The binder covered a surface made almost entirely of loops on a lytic cellulose monooxygenase (C4-dehydrogenating) from Sordariomycetes. This surface combined a largely nonpolar stretch near the N terminus, several aromatic side chains and a cluster of histidines.

Target sequence: MKITALASLAWLAVAPLVSAHYSWDKLIVNGQQRGGDWQYIRQHTRGYMPTKWEEILRPDFRCNDNALSGARTQVYTVRPGDRVAVRQAFGANSMEHPGPTQVYLSRAPGSVQSYDGSGDWFKVHQSLVCRQRGPNGFQTDAWCMWGENTIEFTVPSNIPTGEYLARYEHIALHGAHGGEAEFYYACAQLRVEGTSASSIPGPTARIPGVYGTRDPAVNFSVWNGPTRYPHIPGIAVVPGGTIRGNDDGSVGFRTITVSGGGSPPPSNPPPSTPPPPPPPPSSGGAPLYGQCGGEGWDGPRTCAQGTCREQNPWYSQCL

Starting minibinder, 64 residues: MYLDFESAEEVFAFVQRMEEQYGAKVRTRYDEKGNEWFEFEFPDGRVLYMEQDKDNPYRFRIYE

A model of the two together, with the target as the first chain:
């Protein structure tokens, strides 16, 4: 009996599980799982729990807790055009928190197994909003990755041959209005072959540093009926990378490749003045659980219900 | 009642058992206040709640 037949039957027998907390331990290349759990993905010690804003400034924000070394993690060889994904651990089968996903690469100066990710990172994939939903869709299934169990990128052809960390990330936004954005991420170890570029593309960023605690993209409220997510978390996708969806779901599940050497693909232009969300049902203050303060906040600074409590310097909430 | 698990694998194994052995429909819930819980809806219409402890990610309060 062939090992492939047993593996295929095991995959078909996996029951779907809903998950609100994620960890990624399986490498998927061109739709097929490669190796076992943590074989090509740096095992970390955070389990399924997220990193929050106090921790996004630490070096372990690169590849998660206790994963600055990849010496015991193998390296998988890929080529331009390969689809390279990570799948959820623990039999989980669905991302069911609202928010964007992104993939970053960082080229190791030598072996990726000895690379701590302290160099430059560039973004090769961004997933945003794919569904135009009625009220409260941004709290749930407006997002492209809602209900998906993998994060995937396509290896671009315009990057140097060499070894890379690939950082796969989902940002869950359900608490982001309170400074409680949740970051779920892991690093795969890849060798890219079959390319001739002499330098990594830009823009680039360091991790930590790619997100600031005041960034609008990671403080966005999914509550109170937003109609668009007019942000890109961190840095723009490089030429040769991909973007799925847009800021309001008007393009559906379309994936666009950013043109090599040209301008980034157009996103929906921001409206000159976005329509405000429906006003809170109040006569002079934020609704219960609504934002009522913070540095740079230009909305209501009193509460129609509850008391305005400071959660962090950028966000106060009616509680 | 409280349940204490040793790992995420044990948490998801419990959830899978509720679905497979008892026919529960499982939903993950969260609110604007930052609370998170599982809901298990059984075929007879009963609902069991499994609320994650805010300080221990592997401890849950279970109630109807």
């Amino acid at each position: 009996m062939k090992i492939t037949a047993l593996a295929s039957l095991a995959w078909l027998a996996v029951a779907p599980l809903v998950s609100a907390h994620y960890s990624w331990d399986k490498l998927i290349v061109n739709g097929q799982q490669r190796g076992g759990d943590w074989q090509y993905i740096r095992q970390h010690t955070r389990g399924y729990m997220p990193t929050k804003w106090e921790e996004i400034l630490r070096p372990d924000f690169r590849c998660n807790d206790n994963a600055l070394s990849g010496a015991r993690t193998q390296v998988y060889t890929v080529r331009p055009g390969d689809r390279v994904a990570v799948r959820q651990a623990f039999g989980a089968n669905s991302m069911e928190h609202p928010g964007p996903t992104q993939v970053y690469l960082s080229r190791a100066p030598g072996s990726v197994q000895s690379y701590d990710g302290s160099g430059d990172w560039f973004k090769v994939h961004q997933s945003l909003v794919c569904r135009q939903r009625g009220p409260n869709g941004f709290q749930t299934d407006a997002w492209c990755m809602w209900g998906e169990n993998t994060i995937e990128f396509t290896v671009p052809s315009n990057i140097p041959t060499g070894e890379y960390l690939a950082r796969y990330e989902h940002i869950a936004l359900h608490g982001a209005h309170g400074g409680e954005a949740e970051f779920y991420y892991a690093c795969a170890q890849l060798r890219v072959e079959g390319t001739s570029a002499s330098s990594i593309p830009g823009p680039t960023a360091r991790i930590p540093g790619v997100y600031g605690t005041r960034d609008p993209a990671v403080n966005f409220s999914v509550w109170n009926g937003p109609t668009r997510y007019p942000h890109i978390p961190g840095i723009a996708v490089v030429p040769g990378g991909t973007i799925r969806g847009n800021d309001d779901g008007s393009v559906g599940f379309r994936t666009i490749t950013v043109s090599g050497g040209g301008s980034p693909p157009p996103s929906n232009p921001p409206p000159s003045t976005p329509p405000p969300p429906p006003p809170p049902p109040s006569s002079g203050g934020a609704p219960l659980y609504g934002q009522c303060g913070g540095e740079g906040w230009d909305g209501p600074r009193t509460c129609a219900q509850g008391t305005c409590r400071e959660q962090n310097p950028w966000y106060s909430q009616c509680l | 009642m409280y349940l204490d698990f040793e790992s995420a694998e044990e948490v998801f194994a419990f959830v899978q058992r509720m679905e497979e052995q008892y026919g529960a429909k499982v939903r993950t819930r969260y609110d604007e206040k930052g609370n998170e819980w599982f809901e298990f809806e059984f075929p007879d219409g009963r609902v069991l709640y499994m609320e994650q402890d805010k300080d221990n990610p592997y401890r849950f309060r279970i109630y109807e």

Below, target residues are marked as such, and all others belong to the binder. At the start, A8, E9 and F12 on the first helix lay against target F90, with A8 and F12 also meeting target Y48. From the sheet, Y30 and E36 reached target H97 and H174, while Q52 hydrogen-bonded to target H21 and Y48. All structures and binding effects came from computer modelling of the interface, not from measurement.

The first candidate combined E36->M and F60->M and scored below the starting design. E36, on strand 3, had hydrogen-bonded to target H97 and H174, whereas F60, on strand 5, only grazed target Y48. Methionine removed a negative charge near target E182 but could not replace those bonds, possibly a net loss. The candidate could not be placed reliably on the target.

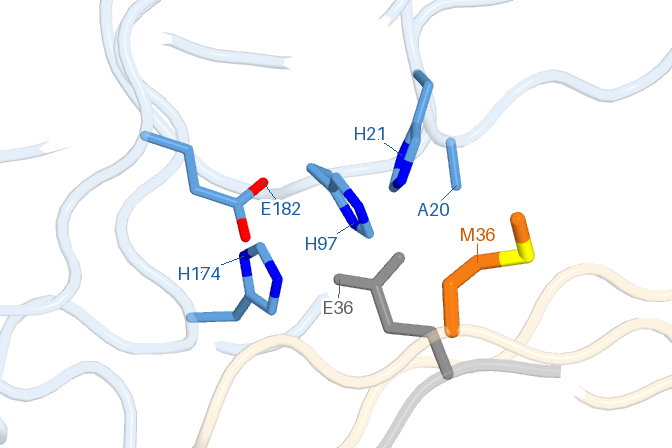
E36->M overlaid on the earlier pose near target H21, H97, H174 and E182, with the old side chain gray, the new one orange and target residues blue. The close-ups each come from a single predicted structure, whose polar contacts are dashed; a bond that most other predictions lack is treated as absent in the text.

Predicted affinity decreased with F12->Y, Y58->F and F60->V. F12 had nestled among target L17, Y48, F90 and A92, and loop residue Y58 had rested on target Y48. An added hydroxyl may be hard to accommodate in the nonpolar surroundings of position 12, but no dependable complex emerged to show this.

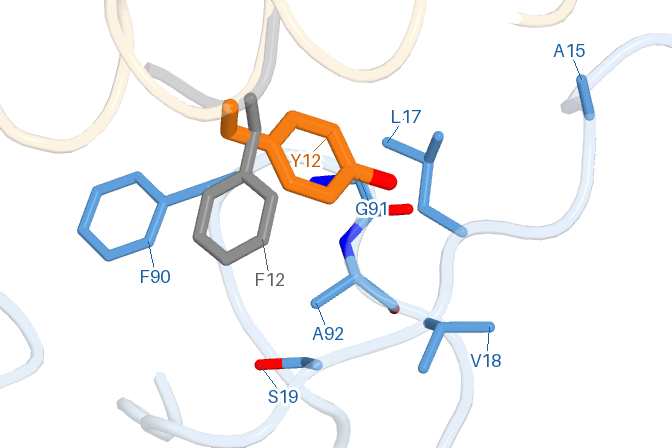
F12->Y superimposed on the earlier pose beside target L17, F90 and A92.

The helix swaps Q16->V and E20->T were predicted to impair binding. Neither original residue had a persistent target contact, and the new binding mode was uncertain, so contacts did not explain the result. Both replacements are beta-branched, which tends to destabilize a helix.

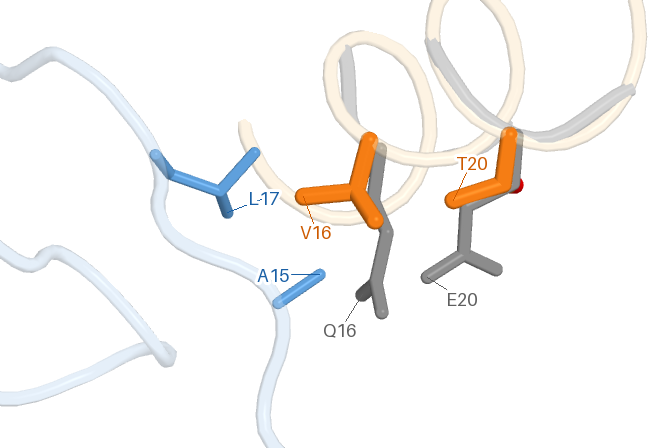
Q16->V and E20->T mapped onto the earlier pose near target A15 and L17.

With E19->R alone, predicted affinity increased. The glutamate on helix 1 had only brushed target P16 and L17. As the binder shifted, arginine hydrogen-bonded to the backbone of target A15 and P16 and lay against target A15 and L17. Its long side chain can donate hydrogen bonds to carbonyls, as glutamate cannot, which probably explained the gain. This became the best design so far.

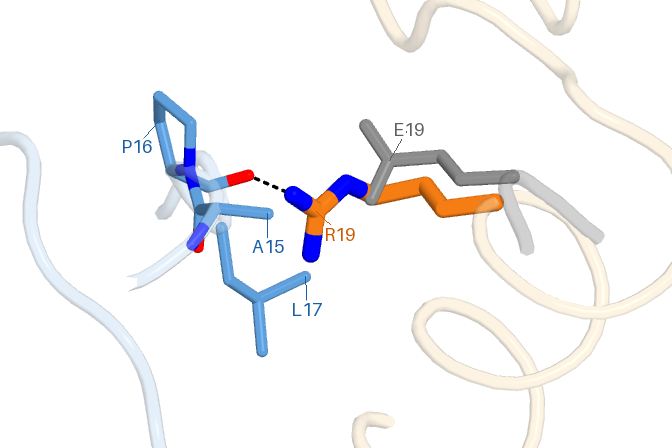
E19->R beside target A15, P16 and L17.

A candidate adding R29->K, E36->A and E39->R scored far below the best design so far. Of these strand positions, only E36 had engaged the target steadily, and alanine cannot hydrogen-bond to target H97 and H174. No reliable pose was obtained, and the charge reversal at position 39 may also have contributed.

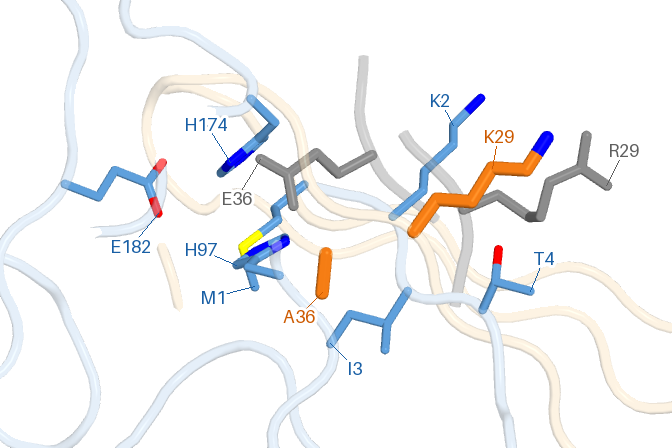
E36->A and R29->K overlaid on the earlier pose, with target M1 to T4, H97, H174 and E182.

For V11->A with N35->H, predicted affinity was much lower. V11 on helix 1 had made marginal contact with target Y48, and N35 on strand 3 had no regular partner. These sparse contacts did not account for the loss of a well-defined pose, although alanine may have left the helix less well supported.

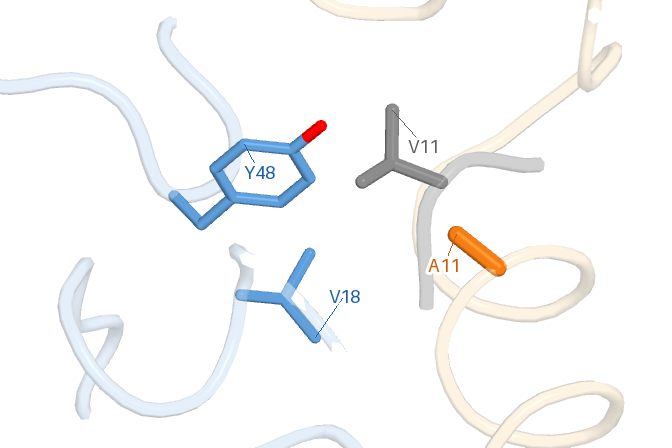
V11->A near target V18 and Y48.

Together, V11->W and R19->Q were predicted to improve binding, and both were kept. Tryptophan packed against target Y48, plausibly because its broad ring spanned a gap that valine could not. Glutamine retained the hydrogen bond to the backbone of target P16 but gave up arginine's other contacts. Elsewhere, T28 gained packing and hydrogen bonds with target E96, so the benefit had several possible sources.

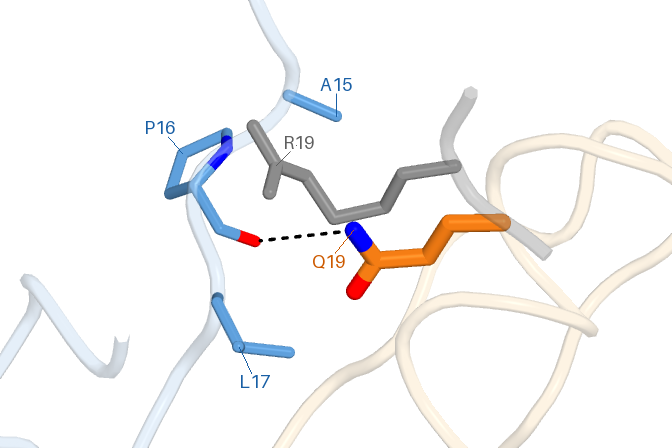
R19->Q alongside target A15, P16 and L17.

The combination of F12->L, K33->R and Y58->L scored below the best design so far. L12 still met target S19 and F90 but lost target L17, Y48 and A92, suggesting that leucine underfilled the site. In the loops, L58 stayed on target Y48 and position 33 remained without a partner. The binder moved, separating V26 from target V18 and breaking the hydrogen bonds between T28 and target E96.

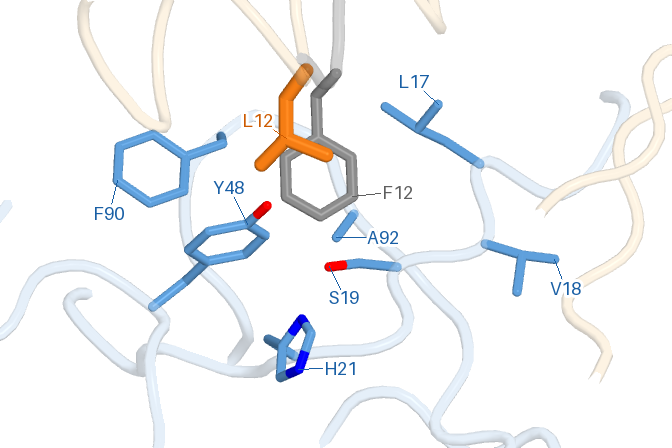
F12->L among target L17, S19, Y48, F90 and A92.

After V15->A and D31->L, predicted affinity decreased sharply. V15 on helix 1 had leaned on target L17, while D31 on strand 2 had skimmed target W223. Trimming valine may have weakened a hydrophobic contact, but the candidate's placement was too uncertain to tell.

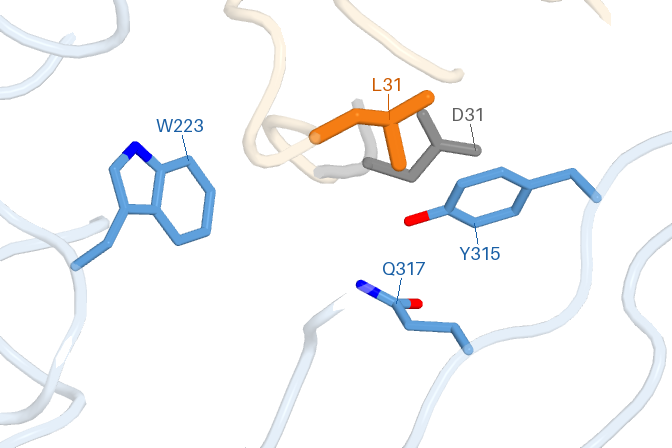
D31->L with target W223, Y315 and Q317.

The pair F12->Q and Q19->M was predicted to impair binding severely. Glutamine put a polar amide where phenylalanine had occupied a mostly nonpolar site, and methionine lacked the donor that had bonded to the backbone of target P16. Either change could explain why no convincing complex was found.

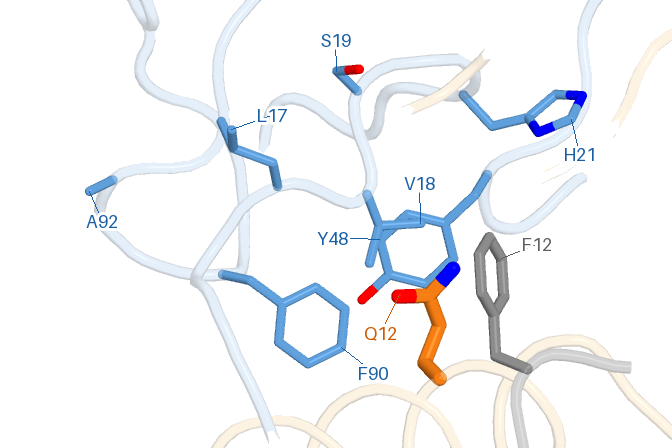
F12->Q amid target L17, Y48, F90 and A92.

With T28->L and Y30->L on strand 2, predicted affinity was higher, and both swaps were carried forward. In a shifted pose, L28 touched target A20 and E96 without threonine's hydrogen bonds. L30 kept target H97 and H174 but relinquished target P98, Q139 and W223. Q19 also lost its bond to target P16, and V26 left target V18. So many losses made the gain hard to explain from contacts, though leucines may be cheaper to bury than hydroxyl groups.

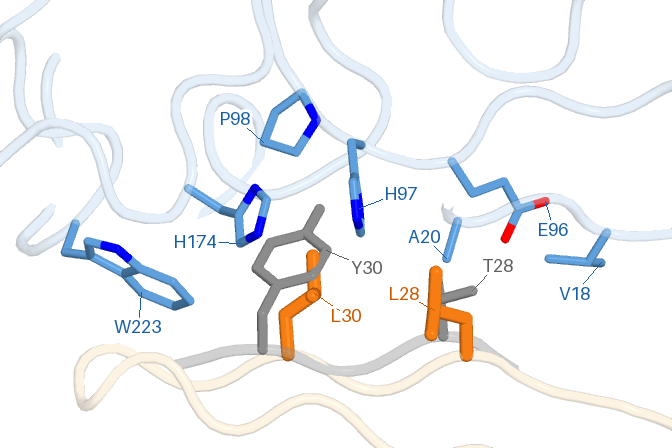
Y30->L and T28->L facing target A20, E96, H97, H174 and W223.

The candidate carrying F12->S and L30->D scored far below this new best design. Serine removed the ring that had met target Y48 and F90, and aspartate introduced a charge where leucine had covered target H97 and H174. Nonpolar packing probably suffered at both sites, and the binding geometry was left unresolved.

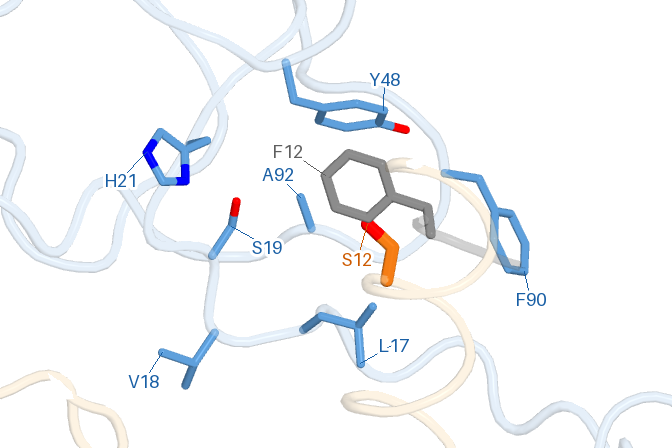
F12->S near target L17, Y48, F90 and A92.

When A8->M was paired with E32->D, predicted affinity decreased steeply. M8 retained target Y48 but lost target F90. In the loop, D32 kept the backbone hydrogen bond to target H177 and contact with target W223, but lost packing on target H177 and a bond to target N224. The binder shifted: L30 exchanged target H97 for target W223, F12 left target A92, and Y58 left target Y48. Methionine may have been too bulky, or aspartate too short.

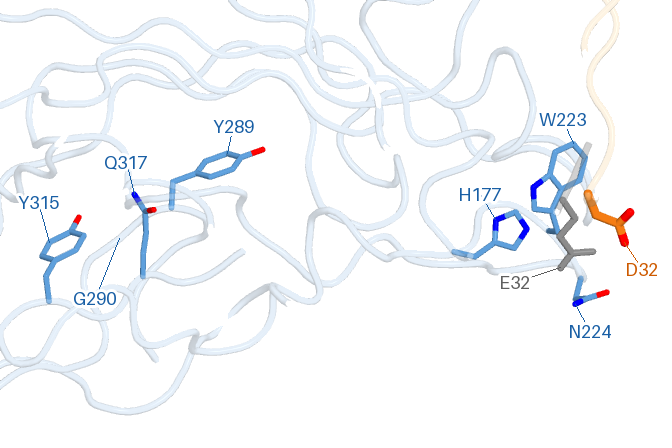
E32->D beside target H177, W223 and N224.

The swaps L28->I, E32->P and R61->Q were predicted to improve binding, and all were retained. I28 settled against target V18, S19 and A20, and its beta-branching may have suited the strand. P32 preserved the backbone bond to target H177 and contact with target W223, perhaps while stiffening the loop. Position 61 on strand 5 still made no lasting contact. The adjusted pose reconnected Q19 with target P16 and V26 with target V18, and brought L30 onto target W223.

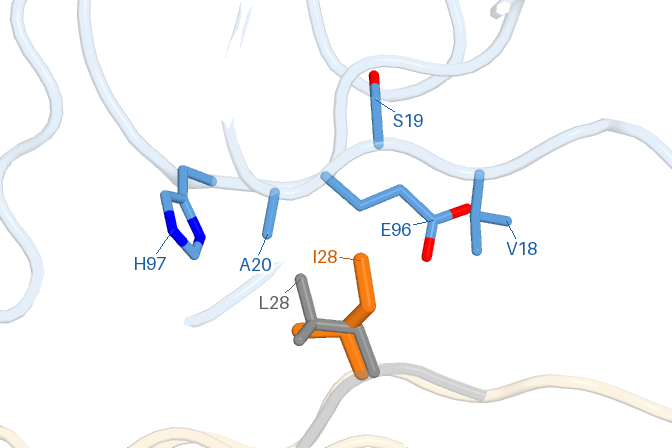
L28->I with target V18, S19, A20 and E96.

A candidate with E9->R and F38->Y scored above the best design so far and replaced it. R9 lay on target F90, as glutamate had. On strand 3, Y38 kept the ring contact with target A20 and added a hydrogen bond to its backbone, a plausible though not isolated source of the gain. L30 also reached target P98 and Q52 bonded to target H21, while F12 lost target L17.

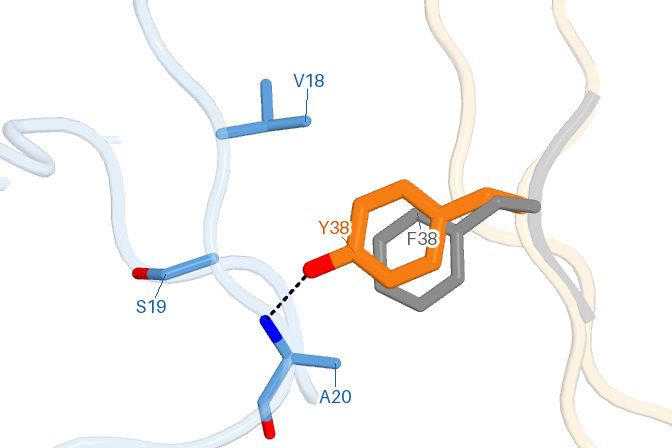
F38->Y next to target V18, S19 and A20.

For the loop swaps P32->S and P57->F, predicted affinity was lower. S32 reproduced proline's contacts, and F57 added packing against target H21, Y48 and P50. Y58 and F12 also gained contacts, but Y38 came away from target A20 and L30 from target P98. Those losses, or greater loop flexibility without the prolines, may have outweighed the additions.

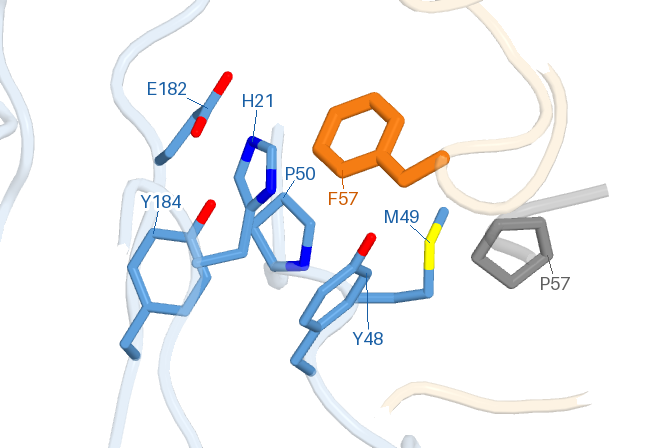
P57->F near target H21, Y48, M49 and P50.

The best design overall therefore carried E9->R, V11->W, E19->Q, T28->I, Y30->L, E32->P, F38->Y and R61->Q. It scored far above the start, with a confidently modelled interface.

Final sequence: MYLDFESAREWFAFVQRMQEQYGAKVRIRLDPKGNEWYEFEFPDGRVLYMEQDKDNPYRFQIYE

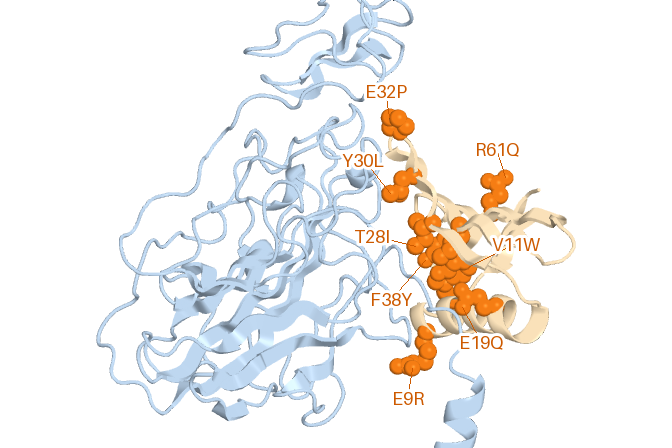
The whole final complex, with the target pale blue, the binder pale orange and side chains that differ from the start as orange spheres.

Because most swaps were tested in groups, preferences at single positions remained inferences. Around target Y48 and F90, the predictions favored a helix with a small residue at 8, tryptophan at 11 and phenylalanine at 12. Along target P16 to A20, they favored branched nonpolar side chains at 15 and 28, and hydrogen-bond donors to the target backbone at 19 and 38. At the target histidines, they favored leucine at 30 with the polar E36 and Q52, flanked by loop prolines at 32 and 57. They argued against replacing F12 or E36, shrinking 11 or 15 to alanine, enlarging 8, or placing an acid at 30.